# Substitutions in a nanobody against a halobacterial output domain

The target is a halobacterial output domain-containing protein from Halobacteria.

Target sequence: MSTRIALDDWDRVVEELEAFGRGGEVTTDEDAVRLEFGNARVTVTRAGEVRTGMPLHDFEQTGEATLVLDHDAGELTVEGDDGEYTFRRPGG

Starting nanobody, numbered sequentially along the chain: EVQLQASGGGLVQAGGSLRLSCAASRSIANALGSGWYRQAPGKQRELVASITRDGAEIYPDSVKGRFAISRDNAENTVYLQMNSLKPEDTAVYYCNTAPNPDEEFWGQGTQVTVSS

Backbone model:
């Protein structure tokens, strides 16, 4: 089932992203959580930036965003003013 | 230098499916990533799906759950399975691949037309 988290609920954002990123590398500091799955990267900052870096295409969201995580499916959906996209980690 | 050949487009009714293929002229097994983009008349080109060497994928909401990117390294081919097609999916579809951080190669487009 999916979990919806607003970025201002930072303790929940960190907890859920750390769980989502356990199949890869997770780096957490006071102001950001960074996930790496090989050459794909997801960065979420306390300031409200969400960046998904793929070798061919970066997605950036600033301002208000909601994260929707489905840990069973291995999916992270970023819902923001510019639309929404879904990142699927390797291996599900 | 990688040459890409996109194929599989055509005319299909709404609700139908198509599978696009992007055949590479040489191995793409170690490419950093590959992707599919589309451009409809009067619109800017947009990402439809991307896949990395390690299998991470990304989709805009407009196609999530309906389209799936995949890769067959033995065939040097990247696929886009398109299901539940809508008239809004009508566009020219382009594939690309990035063998390394400094290089990006594009195929020619293949037309997908979805009738209502």
């Amino acid at each position: 089932m999916s979990t919806r988290i607003a970025l201002d609920d930072w303790d929940r954002v960190v907890e859920e992203l750390e769980a989502f990123g356990r199949g890869g590398e997770v780096t957490t500091d006071e102001d950001a959580v960074r996930l790496e799955f090989g050459n794909a990267r997801v960065t979420v900052t306390r300031a409200g930036e969400v960046r998904t870096g793929m070798p061919l295409h970066d997605f950036e969201q600033t301002g208000e965003a909601t994260l929707v995580l489905d840990h069973d499916a291995g999916e992270l959906t970023v819902e923001g003013d510019d639309g929404e996209y879904t990142f699927r980690r390797p291996g599900g | 230098e990688v040459q890409l050949q996109a194929s599989g487009g055509g005319l299909v009714q709404a609700g139908g499916s198509l599978r696009l293929s992007c055949a590479a002229s040489r191995s793409i097994a170690n490419a950093l990533g590959s992707g599919w983009y589309r451009q409809a008349p009067g619109k800017q080109r947009e990402l439809v799906a991307s896949i990395t060497r390690d299998g991470a994928e990304i989709y805009p909401d407009s196609v999530k759950g309906r389209f799936a990117i995949s890769r067959d390294n033995a065939e040097n081919t990247v696929y886009l399975q398109m299901n539940s097609l809508k008239p809004e999916d009508t566009a020219v579809y382009y594939c690309n691949t990035a063998p390394n951080p400094d290089e990006e190669f594009w195929g020619q487009g293949t037309q997908v037309t979805v009738s209502s």

All structures and binding outcomes here are computer predictions, not measurements.

## Trial 1: p.Glu57Gln/p.Ile58Thr

This CDR2 pair ranks far lower than the parent sequence, here the starting nanobody. Binder Glu57 forms a salt bridge with target Arg88; neutral Gln keeps the backbone pairing but offers only a hydrogen bond in place of the bridge. Binder Ile58 lies against target Thr52, Met54, Phe59 and Tyr85, of which the smaller, polar Thr retains only Phe59. Lost charge pairing and lost hydrophobic burial could both contribute.

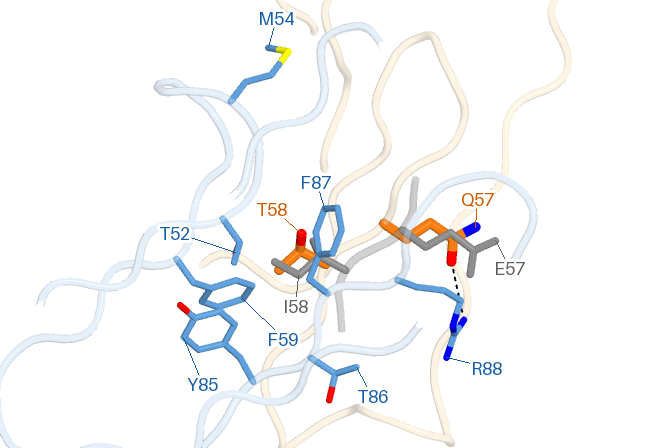
The p.Glu57Gln/p.Ile58Thr site with target Met54, Phe59, Tyr85 and Arg88, showing old side chains in gray, new ones in orange and target residues in blue. In every panel, a dashed line is a polar contact in that particular model; the discussion ignores those that don't recur across predictions.

## Trial 2: p.Ser34Gly/p.Asp54Asn

The variant falls far below the parent sequence and cannot be placed reliably on the target. Binder Ser34 in CDR1 only grazes target Leu56, and binder Asp54 in CDR2 just reaches target Phe37, Gly38, Asn39 and Pro90. Such faint contacts do not explain so large a drop.

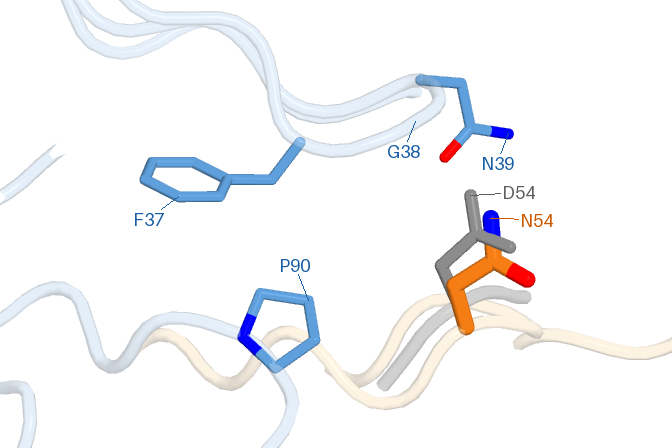
The p.Asp54Asn substitution, overlaid on the parent pose, near target Phe37, Gly38, Asn39 and Pro90.

## Trial 3: p.Ala56Tyr/p.Ile58Val

These substitutions rank far lower, with no dependable model of the complex. In the parent sequence, the methyl group of binder Ala56 rests against target Phe87 and Pro90. Tyr may crowd that spot, while Val shortens the hydrophobic side chain at binder position 58. Either could be responsible.

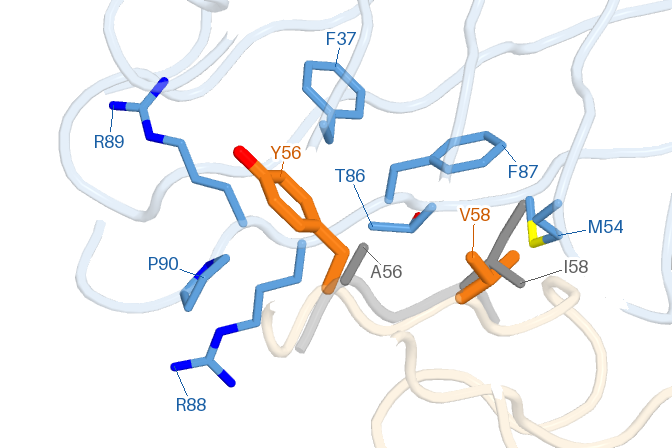
The p.Ala56Tyr/p.Ile58Val site with target Met54, Phe87 and Pro90.

## Trial 4: p.Ser50Ala/p.Ala56Asn

The ranking is far lower, and the binding mode becomes uncertain. Ala removes the hydroxyl of binder Ser50, a CDR2 residue at the fringe of target Met54 and Leu56. Asn puts a larger, polar group where binder Ala56 meets target Phe87 and Pro90, nonpolar rings that probably suit an amide poorly.

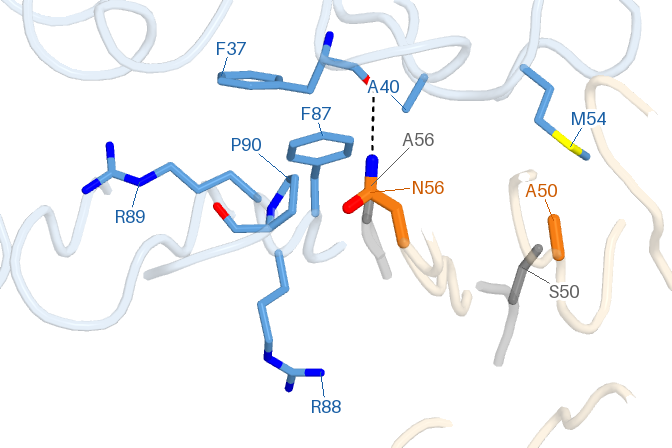
The p.Ser50Ala/p.Ala56Asn site with target Met54, Phe87 and Pro90.

## Trial 5: p.Gly33Gln/p.Thr52Asp

This pair ranks far lower despite making new hydrogen bonds. Binder Gly33 in CDR1 only skims target Pro55 and Leu56, whereas Gln contacts target Met54 and Leu56 and bonds to the Leu56 backbone. In CDR2, replacing binder Thr52 with Asp keeps target Met54, gives up Pro55 and adds a bond to the Ala40 backbone.

Meanwhile, binder framework residue Tyr37 loses its own bond to the target Leu56 backbone, and binder Ile58 trades target Thr52 and Tyr85 for Phe87. The new bonds seem not to repay this rearrangement or the placing of a charge beside methionine.

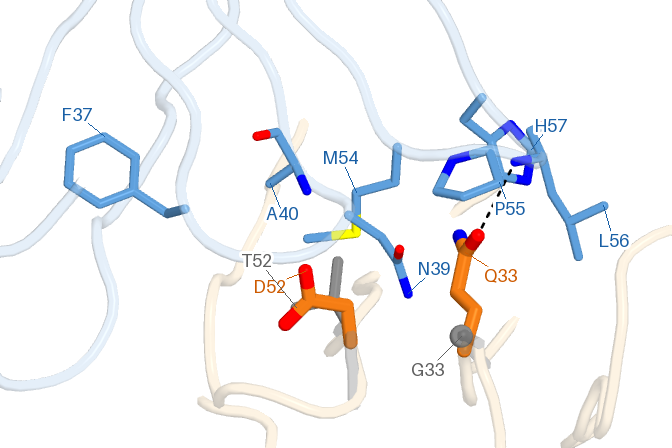
The p.Gly33Gln/p.Thr52Asp site with target Ala40, Met54, Pro55 and Leu56.

## Trial 6: p.Ile58Phe/p.Ala98Pro

The result is a far lower rank and no trustworthy pose. Phe keeps binder position 58 hydrophobic, but its rigid ring may not fit between target Met54 and Tyr85. In CDR3, binder Ala98 touches target Leu56, and Pro could distort the backbone supporting that contact.

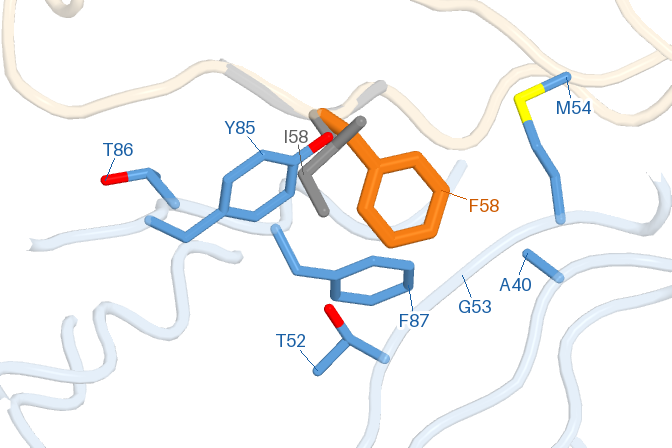
The p.Ile58Phe substitution among target Thr52, Met54, Tyr85 and Phe87.

## Trial 7: p.Asp54Thr/p.Ile58Asp

The parent sequence ranks far higher than this variant, whose placement is unresolved. Thr removes the charge from binder position 54, at the edge of the interface. Asp introduces one at binder position 58, among target Met54, Phe59 and Tyr85. Burying a carboxylate there is the likelier liability, although the trial cannot separate the two.

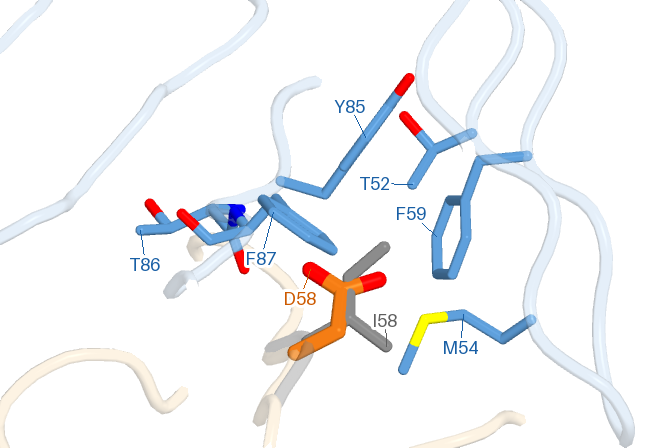
The p.Ile58Asp substitution, superimposed on the parent pose, with target Met54, Phe59 and Tyr85.

## Trial 8: p.Leu32Val/p.Ser50Ile

This combination ranks lower. In CDR1, Val keeps the contact binder Leu32 makes with target Pro55 and still touches target Asn39, but loses the backbone hydrogen bond to it. Ile at binder position 50 reaches target Met54, Leu56 and His57 more fully than Ser does. However, binder Leu47 and Ile58 both lose target Phe59, and Ile58 also loses target Thr52, suggesting that the added bulk displaces useful neighbors.

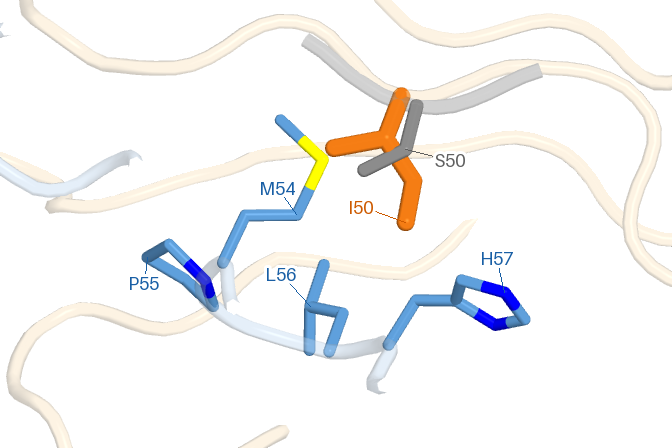
The p.Ser50Ile substitution beside target Met54, Pro55, Leu56 and His57.

## Trial 9: p.Leu32Ile/p.Ile58Pro

These changes rank far lower and yield no credible docking. Ile is a conservative replacement for binder Leu32, beside target Pro55. Pro is more drastic: binder position 58 lies between Glu57 and Tyr59, which pair through their backbones with target Arg88 and Thr86. It probably strains that strand pairing while withdrawing the hydrophobic reach of Ile.

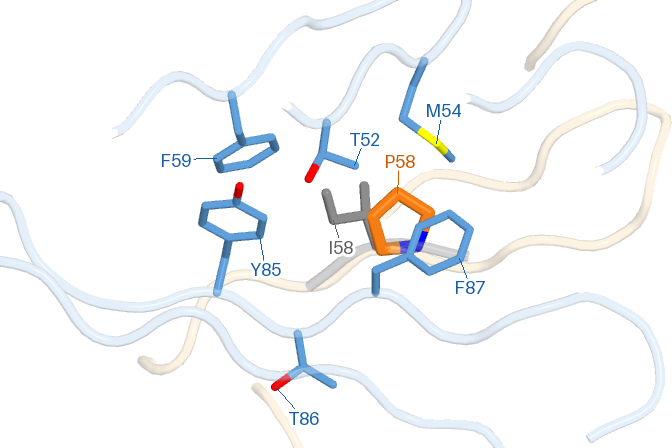
The p.Ile58Pro substitution, overlaid on the parent pose, with target Met54, Tyr85, Thr86 and Phe87.

## Trial 10: p.Gly33Arg/p.Thr97Ser

The design drops far lower in rank. Unlike Gly, Arg at binder position 33 lies along target Leu56 and His57 and hydrogen-bonds to His57. Yet binder Leu32 and Thr52 both lose target Pro55, and binder Tyr37 switches its bond from the target Leu56 backbone to His57. In CDR3, Ser gives up the faint contact of binder Thr97 with target Leu56. As in trial 5, filling position 33 appears to disturb the hold on this target loop.

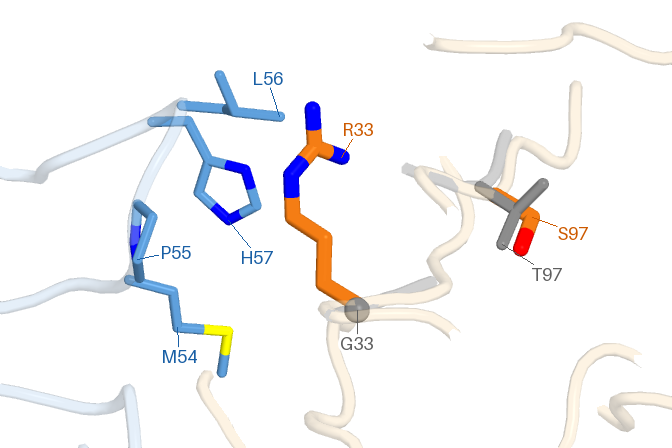
The p.Gly33Arg/p.Thr97Ser site with target Pro55, Leu56 and His57.

## Trial 11: p.Gly55Ser/p.Ile58His

This CDR2 variant ranks far lower, and its orientation on the target is doubtful. Binder Gly55 only brushes target Arg88 and Pro90, but its backbone freedom may help the loop turn. His replaces the aliphatic binder Ile58 with a polar ring, plausibly a poor match for target Met54 and Phe59.

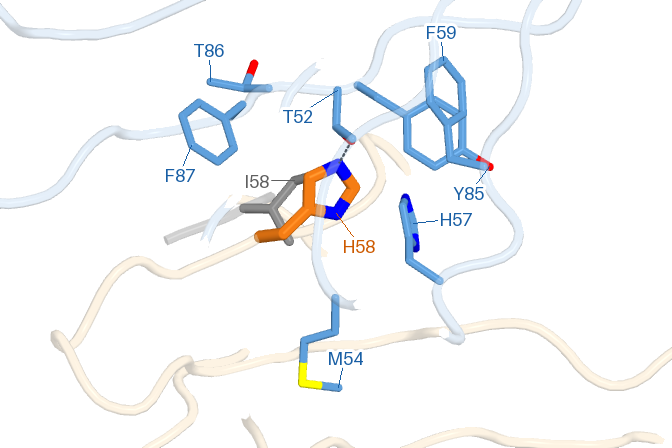
The p.Ile58His substitution among target Thr52, Met54, Phe59 and Tyr85.

## Trial 12: p.Asp54Tyr/p.Gly55Phe

A far lower rank follows, without a convincing complex. Binder Asp54 and Gly55 make only glancing contacts, including with target Pro90. Adjacent aromatic rings might crowd this edge or reshape the CDR2 turn, but the contacts cannot say which.

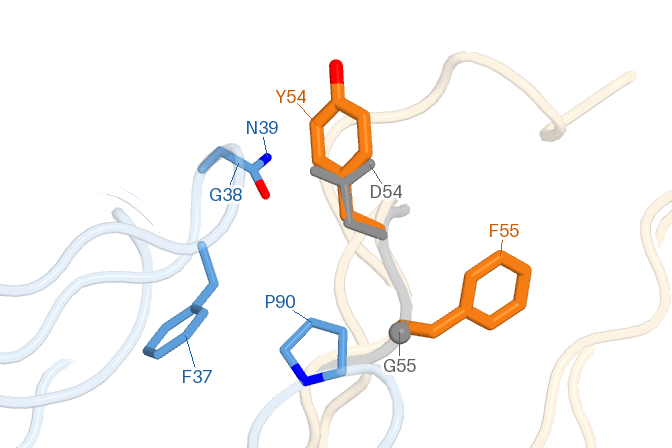
The p.Asp54Tyr/p.Gly55Phe site beside target Phe37, Gly38, Asn39 and Pro90.

## Trial 13: p.Gly33Pro/p.Thr52Leu

The pair ranks far below the parent sequence, with no well-defined pose. Pro restricts the CDR1 backbone next to target Pro55 and Leu56. Leu removes the hydroxyl of binder Thr52 and adds bulk against target Met54 and Pro55. Both may compromise the fit around the same stretch of target.

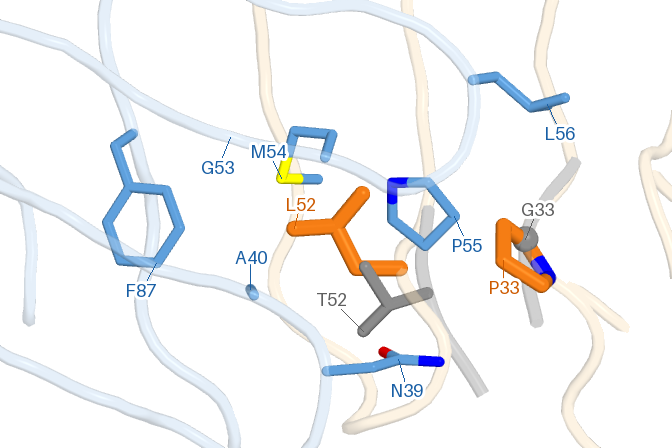
The p.Gly33Pro/p.Thr52Leu substitutions, laid over the parent pose, with target Met54, Pro55 and Leu56.

## Trial 14: p.Gly33Ile/p.Ser34Ala

This CDR1 variant ranks lower. Ile at binder position 33 nestles against target Met54, Pro55 and Leu56, while Ala loses the slight contact of binder Ser34 with Leu56. Binder Tyr37 again moves its bond from the target Leu56 backbone to His57, and binder Ile58 loses target Thr52. Hydrophobic bulk may suit this surface better than Gln or Arg, but it still seems to shift the interface.

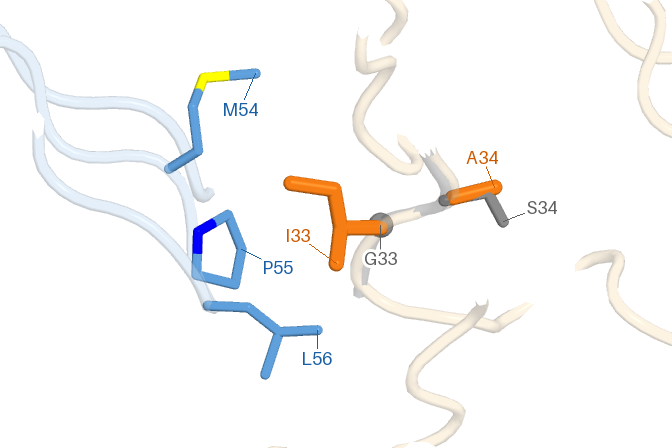
The p.Gly33Ile/p.Ser34Ala site with target Met54, Pro55 and Leu56.

## Trial 15: p.Leu32Ala/p.Ile58Leu

This design ranks higher and becomes the parent sequence, with both substitutions carried forward. Ala at binder position 32 keeps the backbone bond to target Asn39 and the contact with target Pro55, so the long side chain appears dispensable.

Leu at binder position 58 retains target Met54 and Tyr85 and exchanges target Thr52 and Phe59 for His57 and Phe87; binder Leu47 also loses Phe59. Leu preserves the size and nonpolar character of Ile but branches farther from the backbone, which may fit this patch better. Neither substitution is tested alone, so the gain belongs to the pair.

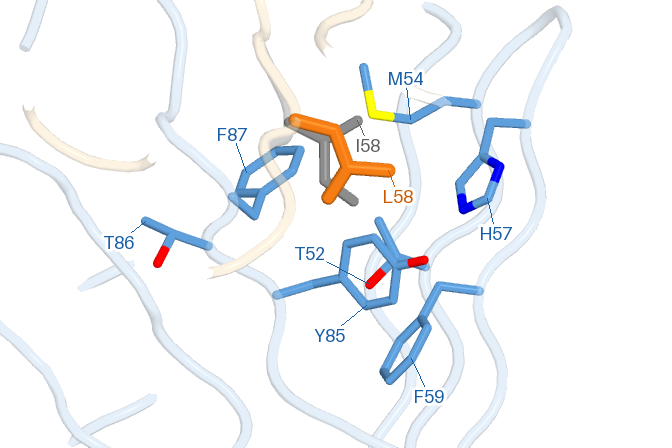
The p.Ile58Leu substitution among target Met54, His57, Tyr85 and Phe87.

## Trial 16: p.Ser34Ala/p.Ala56Trp

Against the new parent sequence, this pair ranks far lower. Ala at binder position 34 again has no lasting target contact. Trp at binder position 56 keeps target Phe87 and Pro90 and spreads onto Phe20, Phe37, Ala40, Met54, Arg88 and Arg89. The broader footprint does not explain the drop, though accommodating so large a ring may cause strain. Together with the Tyr and Asn variants, it suggests keeping this position small.

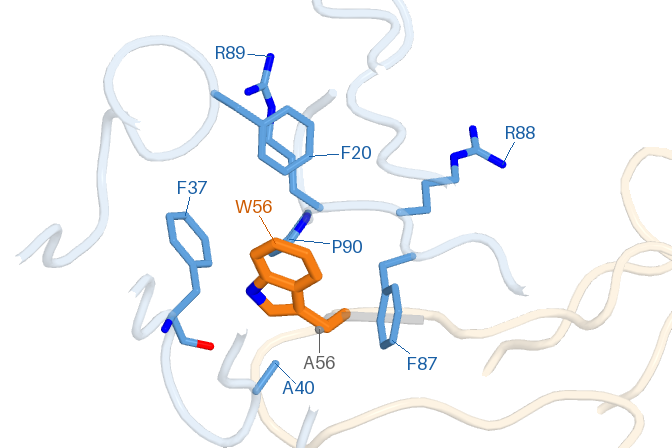
The p.Ala56Trp substitution with target Phe20, Phe37, Phe87 and Pro90.

## Trial 17: p.Asp54Glu/p.Pro101Arg

The variant ranks higher than the parent sequence, and both substitutions are kept. Where binder Asp54 only skims the target, Glu lies against target Gly38, Asn39 and Pro90 and hydrogen-bonds to Asn39, including its backbone. The extra methylene apparently brings the carboxylate within reach. In CDR3, binder Pro101 has no steady contact, and Arg only grazes target Asn39.

Binder Leu47 regains target Phe59 and binder Thr52 gains target Asn39, while binder Ala32 loses its backbone bond to Asn39 and Leu58 loses target His57. Glu54 offers the clearer explanation, but a contribution from Arg101 cannot be excluded.

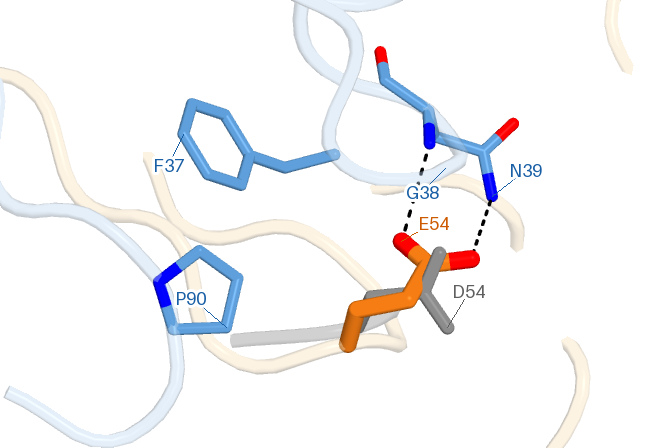
The p.Asp54Glu substitution beside target Phe37, Gly38, Asn39 and Pro90.

## The resulting design

The best design is p.Leu32Ala/p.Asp54Glu/p.Ile58Leu/p.Pro101Arg. It ranks far higher than the starting nanobody, and its interface is predicted with confidence.

Final sequence: EVQLQASGGGLVQAGGSLRLSCAASRSIANAAGSGWYRQAPGKQRELVASITREGAELYPDSVKGRFAISRDNAENTVYLQMNSLKPEDTAVYYCNTAPNRDEEFWGQGTQVTVSS

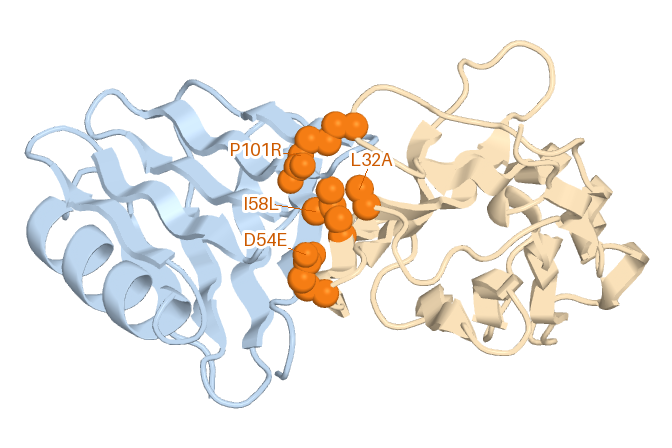
The whole final complex, with the target in pale blue, the binder in pale orange and side chains that differ from the start as orange spheres.

## What the target wants from a binder

The predictions favor a binder that pairs with the target's strand, as binder Glu57, Tyr59 and Asp61 do through their backbones with target Arg88, Thr86 and Glu84. Salt bridges support this, from binder Glu57 to target Arg88 and from binder Lys64 to target Glu75. Binder Asp61 sits near the like-charged target Glu84, a possible weakness that remains untested.

Beside the strand, the models prefer a medium aliphatic side chain at binder position 58, where the final Leu contacts target Thr52, Met54, Phe59, Tyr85 and Phe87. They favor small Ala at binder position 56, against target Phe87 and Pro90, and an acid long enough to reach target Asn39 at binder position 54.

Around target Pro55 and Leu56, the favored binder residues are compact: Ala32, Gly33, Ser34, Ser50 and Thr52. They appear to leave room for binder Tyr37 to bond to the target Leu56 backbone and for binder Leu47 to meet target His57 and Phe59, while CDR3 also contacts target Leu56.

Because every trial changes two residues, the cautions are inferences. The predictions argue against shorter, polar, aromatic or proline side chains at binder position 58, against replacing Gly33 or Gly55, and against enlarging positions 50 or 56. Added contacts are a poor guide to predicted binding when they come at the expense of the existing fit.